Q: The target is the bacterial nitrate reductase molybdenum cofactor assembly chaperone: MKDTYALIAELWCSPPETDTEREEIKHDAEKVVERLKSTDEEIVTLLSRFLRENAISEEDYIDLFELEPQCPLYLGSHTYDEPKTCANAAVSDRNGYMIELVGIYKHFGQKLDGKELPDYLPLMVDFLSLTAESKDDPVRDKLIREYFLPFLPPMRSRLEELKTPYLYLLDALEKVVNVELKTQPQP

The starting nanobody, numbered sequentially along its chain, is: QVQLQESGGGLVQPGGSLRLSCIASGRNLLIRTMGWFRQVPGKERTFVSGIRLLISFAYYVNSVKGRFTISRDRAKNTVYLQMNSLKPEDTAVYYCAADTLSGEPEYWGQGTQVTVSS

In silico complex, binder last:
């Protein structure tokens, strides 16, 4: 699961500028997927389909996810409304969400350097990779069940509307998380 | 193959500063983590600092926390180690290292000497 999370996090990042570099990344990602094919056939199928069908340019990636994005990569932005008043801006629910995430990262000895928000999806997935060996820690379980999975459905709806191969990447991510949750002993 | 090239080492007085650079070149291999180790002659290499390239999570050995800062330039595949308030015990050969997801072995640079001396 550690390598699966790490690959998904990397695949959600901006593609390189050139076709040659994009093909090199694709070949390297295919090596990782090949290593995973004994773990879960559906996850491998979804990742392979993403790699086959995703040919997004850097410019189209920025339009999709980054600059005035069609689908923001910040989980809180899909769930929480923008404040309607200056007083609401000071006490936004998304800020509360991000504070909880920072506390969870600190529990695992991680401090953000301030360059990225704590609800950035690739960051959260890479954190799941980093902490995959702590799957019995109740704080990791809280992250997944309370602050991660419930925030995916609005993003899924936007990806479905956009008809982008990133829907397959999201499907793989949800499958990995659900496989992990089914293998955990219930307290 | 990934090749790592360090630069920025040298001689500096106690309390001084240096910035090390590590440039990754060659085939793109989904590099996950880059970092720095250091080695004093006759001893094993020891961890100094590392960074997860995707999310910029930085790690430090306790002896350098607050004095060293690791960072990256996303556009240049380059990682920096800013070393401030240098002490004589920081004298070592500093090696850049990288870890990848593609199943390639761990990669090492050839090292750069840092000497902190009056």
């Amino acid at each position: 699961m550690k390598d699966t999370y790490a690959l998904i996090a990397e695949l959600w990042c901006s593609p390189p500028e050139t076709d040659t570099e994009r093909e090199e990344i694709k070949h390297d990602a295919e090596k990782v997927v090949e290593r995973l094919k004994s773990t879960d056939e559906e996850i491998v199928t979804l990742l392979s389909r993403f790699l086959r069908e995703n040919a997004i340019s850097e410019e189209d990636y920025i339009d999709l996810f980054e600059l005035e994005p069609q689908c923001p990569l910040y989980l809180g932005s899909h769930t929480y409304d923008e404040p309607k008043t200056c007083a609401n801006a000071a006490v936004s629910d998304r800020n509360g969400y991000m504070i909880e995430l920072v506390g969870i990262y600190k529990h695992f000895g991680q401090k953000l350097d301030g360059k990225e928000l704590p609800d950035y999806l690739p960051l959260m997935v890479d954190f799941l990779s980093l902490t995959a060996e702590s799957k019995d820690d109740p704080v990791r379980d809280k992250l997944i069940r309370e602050y991660f999975l419930p925030f995916l459905p609005p993003m899924r709806s936007r990806l479905e509307e956009l008809k982008t191969p990133y829907l397959y990447l999201l499907d793989a991510l949800e499958k990995v998380v659900n496989v992990e949750l089914k293998t955990q002993p219930q307290p | 193959q990934v090749q790592l090239q360090e630069s920025g080492g040298g001689l500096v007085q106690p309390g001084g500063s240096l910035r090390l650079s590590c440039i990754a070149s060659g085939r793109n291999l989904l590099i996950r983590t880059m970092g720095w180790f250091r080695q004093v002659p006759g001893k094993e290499r020891t961890f100094v600092s590392g960074i997860r390239l995707l999310i910029s999570f930085a790690y430090y050995v306790n002896s350098v926390k607050g004095r060293f800062t690791i960072s990256r330039d996303r556009a240049k595949n380059t990682v920096y180690l800013q070393m401030n308030s240098l002490k004589p015990e920081d004298t070592a050969v500093y090696y850049c290292a990288a870890d990848t997801l593609s199943g390639e072995p761990e990669y090492w640079g050839q090292g750069t000497q840092v000497t902190v001396s009056s």

All structures and binding effects here come from computer prediction, not laboratory measurement.

What does S56G in CDR2 do?

A: Predicted affinity rises, and this mutant becomes the reference. Gly56, like the serine, only grazes target Asp113. However, binder Phe57 now reaches target Lys111, and framework Arg72 forms a salt bridge with Asp113, albeit near the like-charged Lys115. Glycine's flexibility may let the loop settle more comfortably.

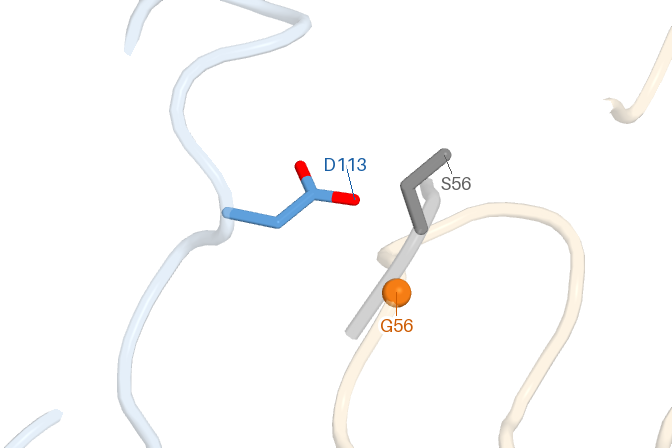
S56G beside target Asp113, with the old side chain in gray, the new in orange and target residues in blue. Dashes in these pictures mark polar contacts in a single prediction; only those that persist from model to model count as bonds in the text.

Q: What about I55P, next door?

A: It scores below the reference. Ile55 lies against the target's helical Leu123 and Asp126, whereas proline meets Glu116 and Tyr120. Binder Gly56 gains a backbone hydrogen bond to target Asp113, but Arg52 loses its bond to target Ser129. The rigid ring probably draws CDR2 away from the helix.

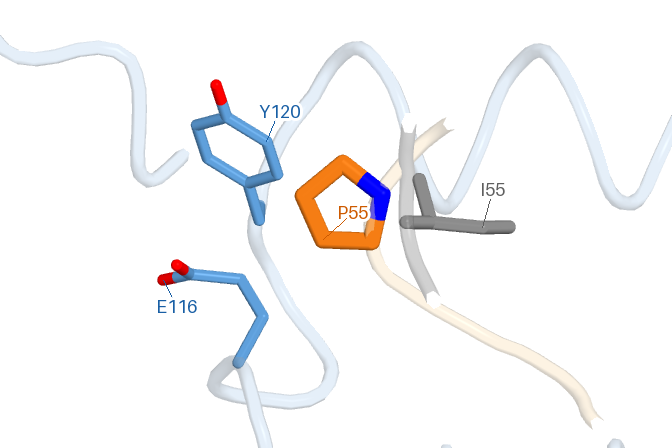
I55P with target Glu116 and Tyr120, the old binder overlaid on the new pose.

Q: How does N28T in CDR1 fare?

A: Predicted affinity falls. Asn28 only brushes target Asp28, and threonine makes no consistent contact. The pose moves, and despite new CDR1 contacts, binder Arg32 loses its salt bridge to target Asp3. Asparagine may matter mainly for loop shape.

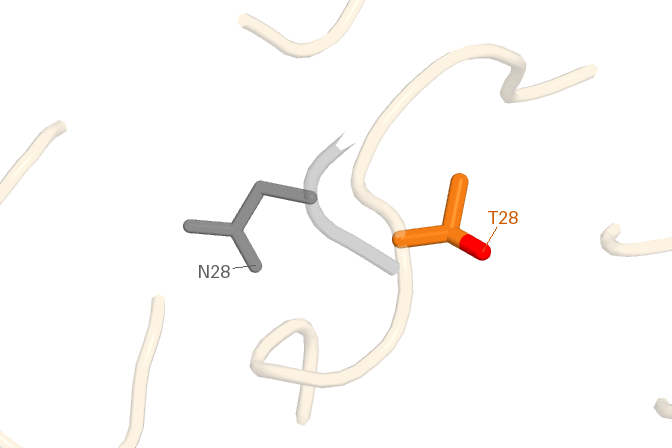
N28T, the old binder overlaid on the new pose, with no target residue near enough to draw.

Q: And F57S in CDR2?

A: The mutant scores level with the reference, which stays. Phe57 nestles among target Tyr105, Gln110, Lys111, Leu112, Phe127 and Leu130, while serine just hydrogen-bonds to Gln110. Binder Ile55 picks up Leu112 and Phe127, perhaps compensating for the missing ring.

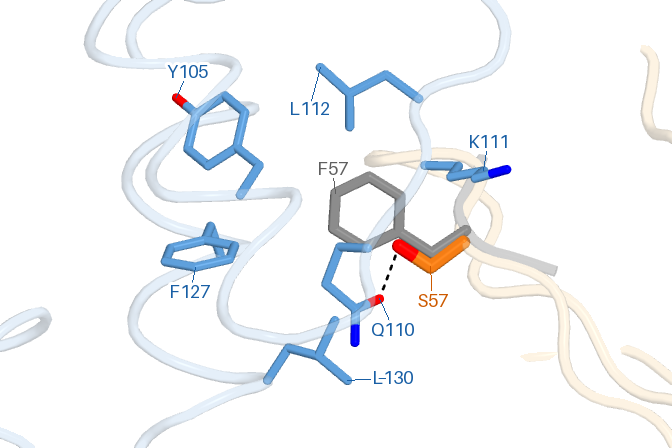
F57S with target Tyr105, Gln110, Lys111, Leu112, Phe127 and Leu130.

Q: What happens with L54M+F57Y, both in CDR2?

A: Predicted affinity falls sharply, and the binder can no longer be placed reliably. In the reference, Leu54 rests against target Ala9, Cys13, Pro122 and Asp126, and Phe57 occupies its largely hydrophobic pocket. Either a longer chain or an added hydroxyl could disturb the fit, but their effects cannot be separated.

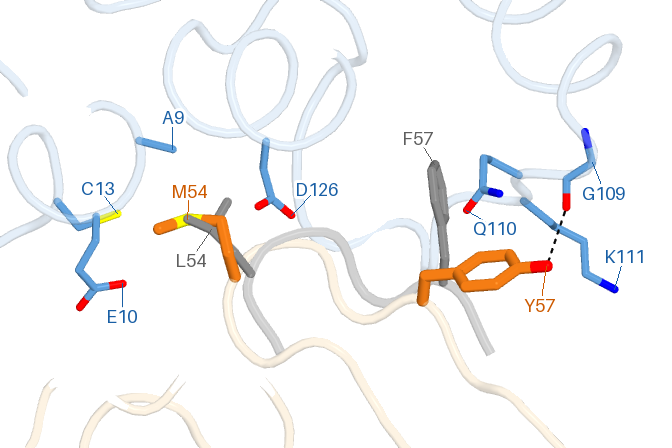
L54M+F57Y with target residues including Ala9, Cys13, Gln110 and Asp126.

Q: How does I55M compare?

A: It scores above the reference and takes its place. Methionine keeps isoleucine's contacts with target Leu123 and Asp126 and adds Tyr120 and Pro122. Its longer, flexible chain seems to suit the nonpolar surface where this target loop meets the helix.

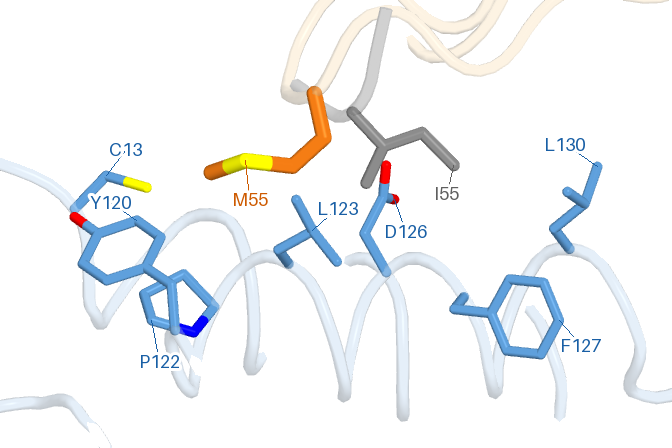
I55M with target residues including Tyr120, Pro122, Leu123 and Asp126.

Q: What does L101Q do in CDR3?

A: Predicted affinity falls. Leu101 sits against target Ala6 and Leu7, and its backbone hydrogen-bonds to Arg35. Glutamine also bonds to Arg35 but gives up both hydrophobic contacts, suggesting that this helical patch prefers a nonpolar partner.

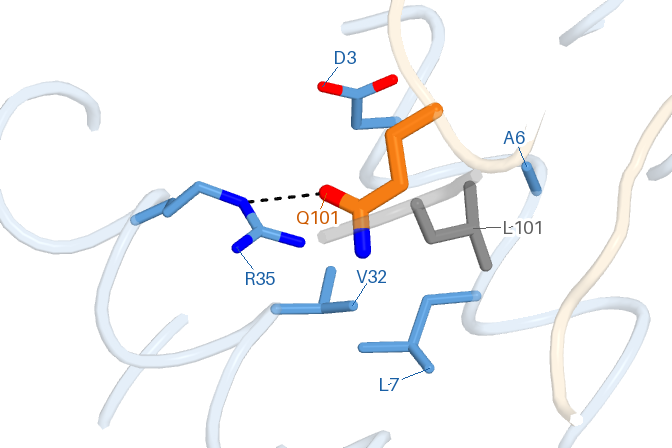
L101Q with target Asp3, Ala6, Leu7, Val32 and Arg35.

Q: And L29S in CDR1?

A: Predicted affinity holds steady, so the reference stands. Leu29 skims target Glu24 and Asp28, whereas serine touches Ile25 and hydrogen-bonds to Asp28. A bond at this edge may gain little over bonding to water.

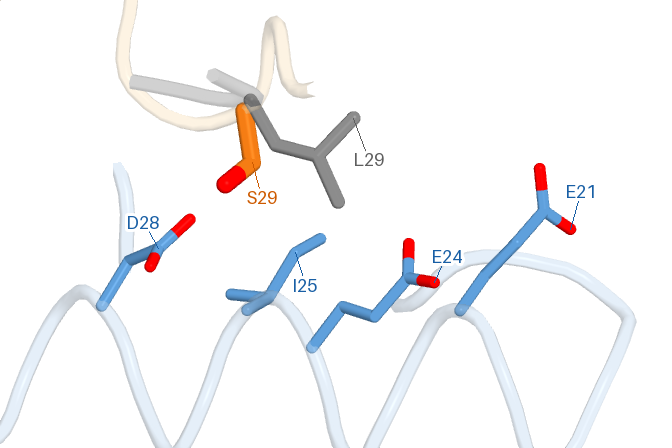
L29S with target Glu21, Glu24, Ile25 and Asp28.

Q: What about F57N+S102Y, in CDR2 and CDR3?

A: The mutant scores far below the reference. Asn57 trades the ring's broad hydrophobic contact for a hydrogen bond to target Gln110, and binder Arg52 loses hold of target Ser129. Tyr102, like serine, hardly reaches target Val32 and Arg35. Emptying the pocket may hurt, but F57S was tolerated before Met55 arrived, so neither substitution can be singled out.

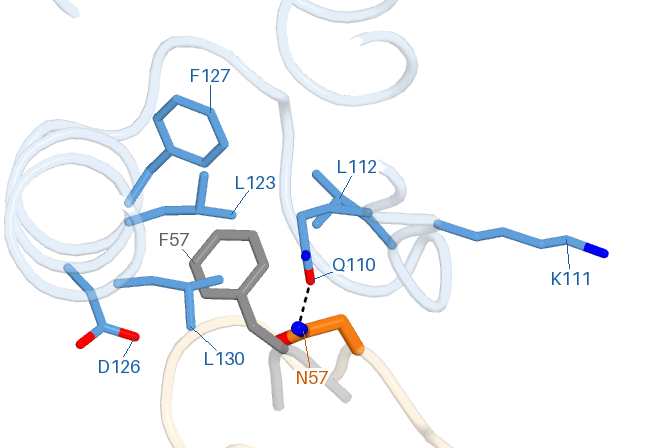
F57N with target residues including Gln110, Leu112, Phe127 and Leu130.

Q: How does L101T+G103V in CDR3 turn out?

A: Predicted affinity falls steeply. Thr101 loses leucine's contacts with target Ala6 and Leu7 and the backbone bond to Arg35, only grazing Asp3 and Arg35. Val103 loses glycine's faint touch on Arg35. The result fits a need for hydrophobic bulk at 101, though valine may contribute.

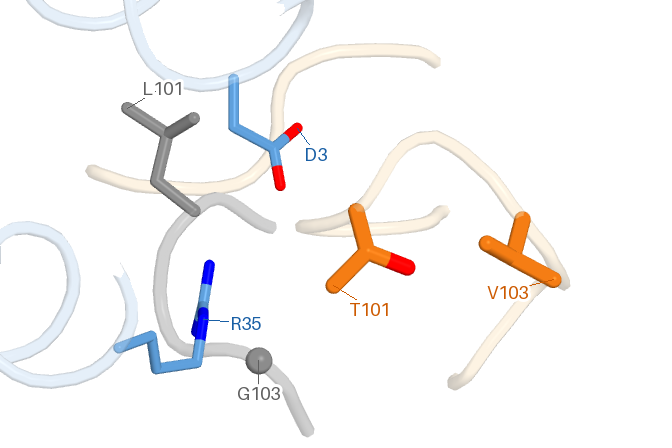
L101T+G103V with target Asp3 and Arg35, the old binder overlaid on the new pose.

Q: What about L54Q in CDR2?

A: This scores far below the reference. Leu54 contacts target Ala9, Glu10, Cys13 and Asp126, but glutamine retains only Glu10 and Cys13, and CDR1's contacts shift too. A polar amide probably fits poorly between these helices.

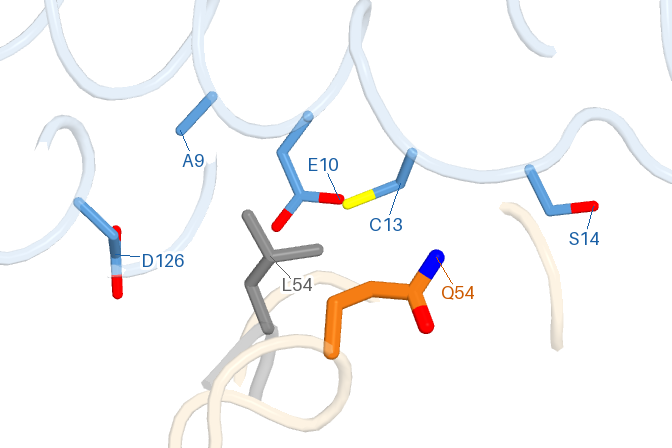
L54Q with target Ala9, Glu10, Cys13, Ser14 and Asp126.

Q: And R52P in the same loop?

A: There is a large fall in predicted affinity. Arg52 forms a salt bridge with target Asp126, hydrogen-bonds to Ser129 and leans on Leu130. Proline keeps only Leu130. Binder Arg32 takes over both polar partners but abandons target Asp3. Proline cannot donate a hydrogen bond and may also distort the loop.

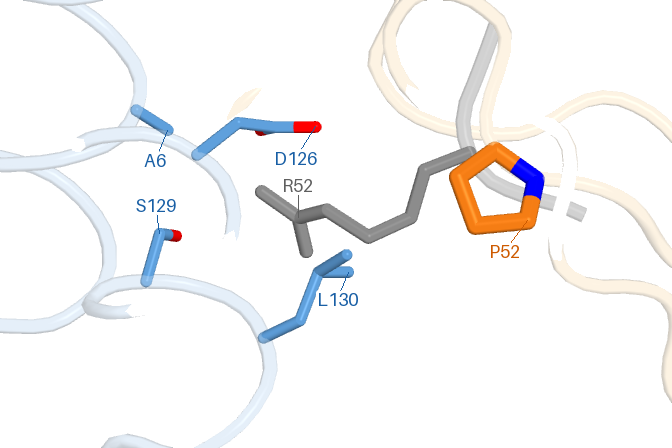
R52P with target Ala6, Asp126, Ser129 and Leu130.

Q: What does G103Y do in CDR3?

A: It scores about even with the reference and is not kept. Glycine scarcely meets target Arg35, while tyrosine lies against Arg35 and Asp3 and hydrogen-bonds to the latter. These contacts may just offset the loss of glycine's flexibility.

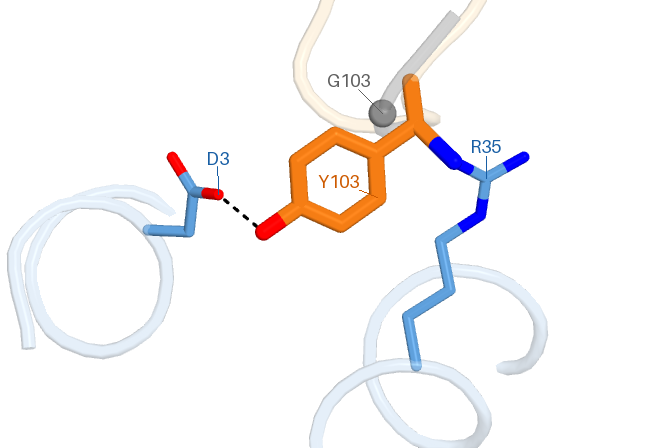
G103Y with target Asp3 and Arg35.

Q: How about L29R+R52S, in CDR1 and CDR2?

A: Predicted affinity rises, making this the reference. Arg29 only brushes target Asp28, much as leucine did. Ser52 replaces the salt bridge to target Asp126 with a hydrogen bond and keeps Leu130. Binder Phe57 gains target Tyr105, and binder Ala58 pairs backbone to backbone with target Lys111. The smaller serine may let CDR2 seat better, or Arg29 may suit the acidic surface nearby; the credit belongs to the pair.

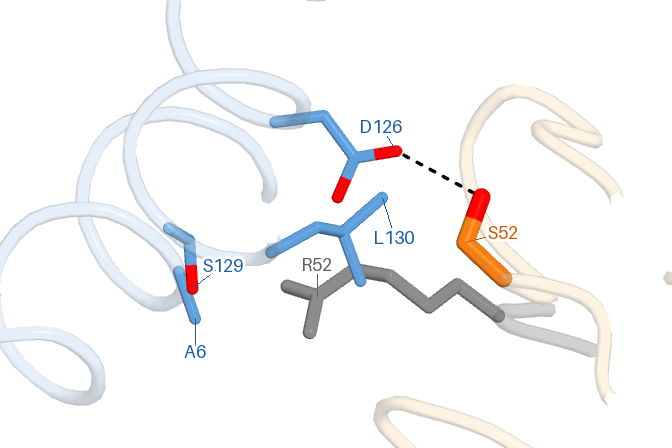
R52S with target Ala6, Asp126, Ser129 and Leu130.

Q: What if M55I restores the original residue?

A: The mutant scores far below the reference. Isoleucine keeps target Leu123 and Asp126 but loses Tyr120 and Pro122. The salt bridge from framework Arg74 to target Glu10 also disappears. Again, methionine's reach appears to matter.

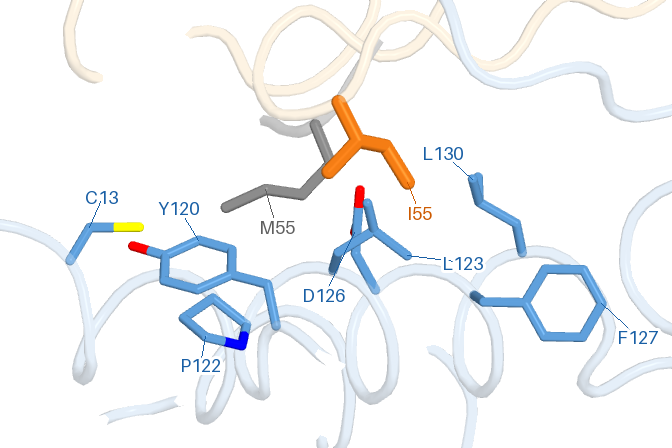
M55I with target residues including Tyr120, Pro122, Leu123 and Asp126.

Q: And A58S in CDR2?

A: Predicted affinity is essentially unchanged, and Ala58 stays. Both residues hydrogen-bond to target Lys111 through the backbone, which probably explains why the hydroxyl adds nothing.

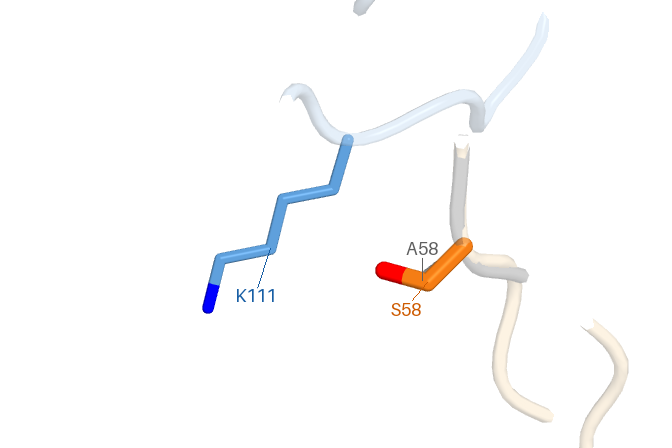
A58S with target Lys111.

Q: What comes of T33V+L101I, in CDR1 and CDR3?

A: It scores on a par with the reference, which is retained. Val33, like threonine, just skirts target Leu130. Ile101 preserves leucine's contacts with target Asp3, Ala6, Leu7 and Val32 but loses the backbone bond to Arg35. Hydrophobic coverage seems more important here than that bond.

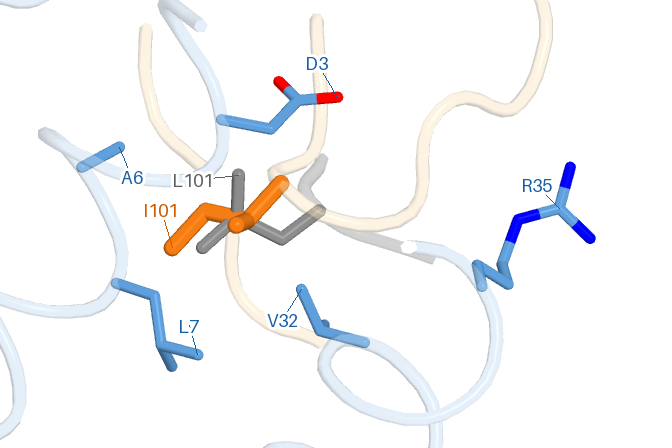
L101I with target Asp3, Ala6, Leu7, Val32 and Arg35.

Q: What does G103E do in CDR3?

A: Predicted affinity hardly moves, and glycine stays. Glutamate makes fuller contact with target Arg35 but forms no salt bridge to it. Binder Arg29 gains one with target Glu24, without evident benefit.

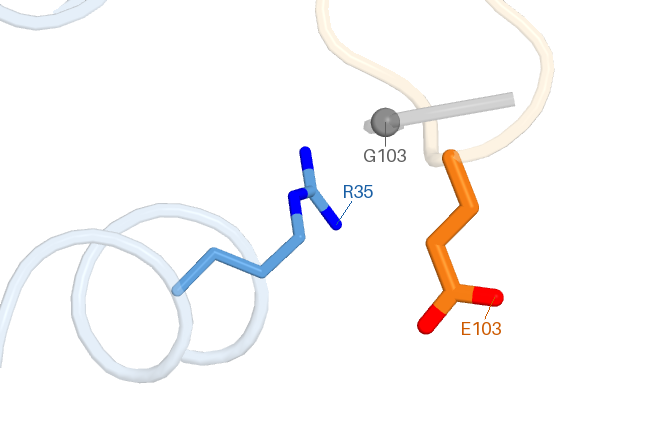
G103E with target Arg35.

Q: Which design is best overall?

A: The one carrying L29R+R52S+I55M+S56G. It scores far above the start and has a confidently predicted interface: QVQLQESGGGLVQPGGSLRLSCIASGRNRLIRTMGWFRQVPGKERTFVSGISLLMGFAYYVNSVKGRFTISRDRAKNTVYLQMNSLKPEDTAVYYCAADTLSGEPEYWGQGTQVTVSS

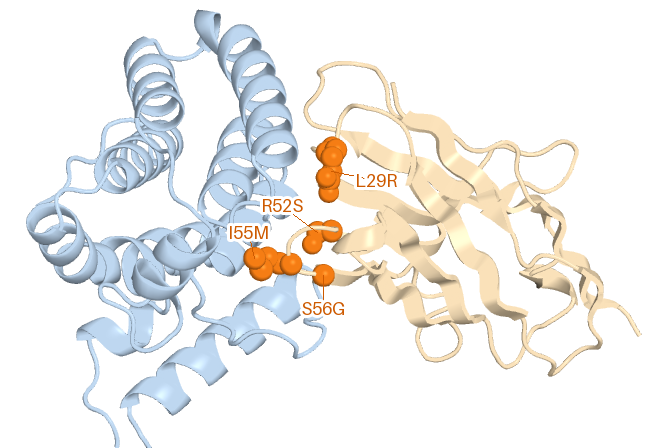
The whole final complex, with the target pale blue, the binder pale orange and side chains that differ from the start as orange spheres.

Q: What does this target want from a binder?

A: The predictions favor an interface centered on CDR2, with leucine at 54 against target Ala9 and Cys13, methionine at 55 reaching Tyr120 and Pro122, and glycine at 56. Phe57 fills the pocket around target Leu112, Phe127 and Leu130, although serine was tolerated in an earlier reference. At 52, arginine or serine can engage target Asp126, with serine favored when paired with Arg29.

CDR3 appears to need leucine or a similar hydrophobic residue at 101, over target Ala6 and Leu7. Framework Arg72 and Arg74 add modelled salt bridges to target Asp113 and Glu10.

Extra contacts from serine at 29, or tyrosine or glutamate at 103, bring no predicted gain. The predictions argue against proline at 52 or 55, a return to isoleucine at 55, threonine at 28, and glutamine at 54 or 101.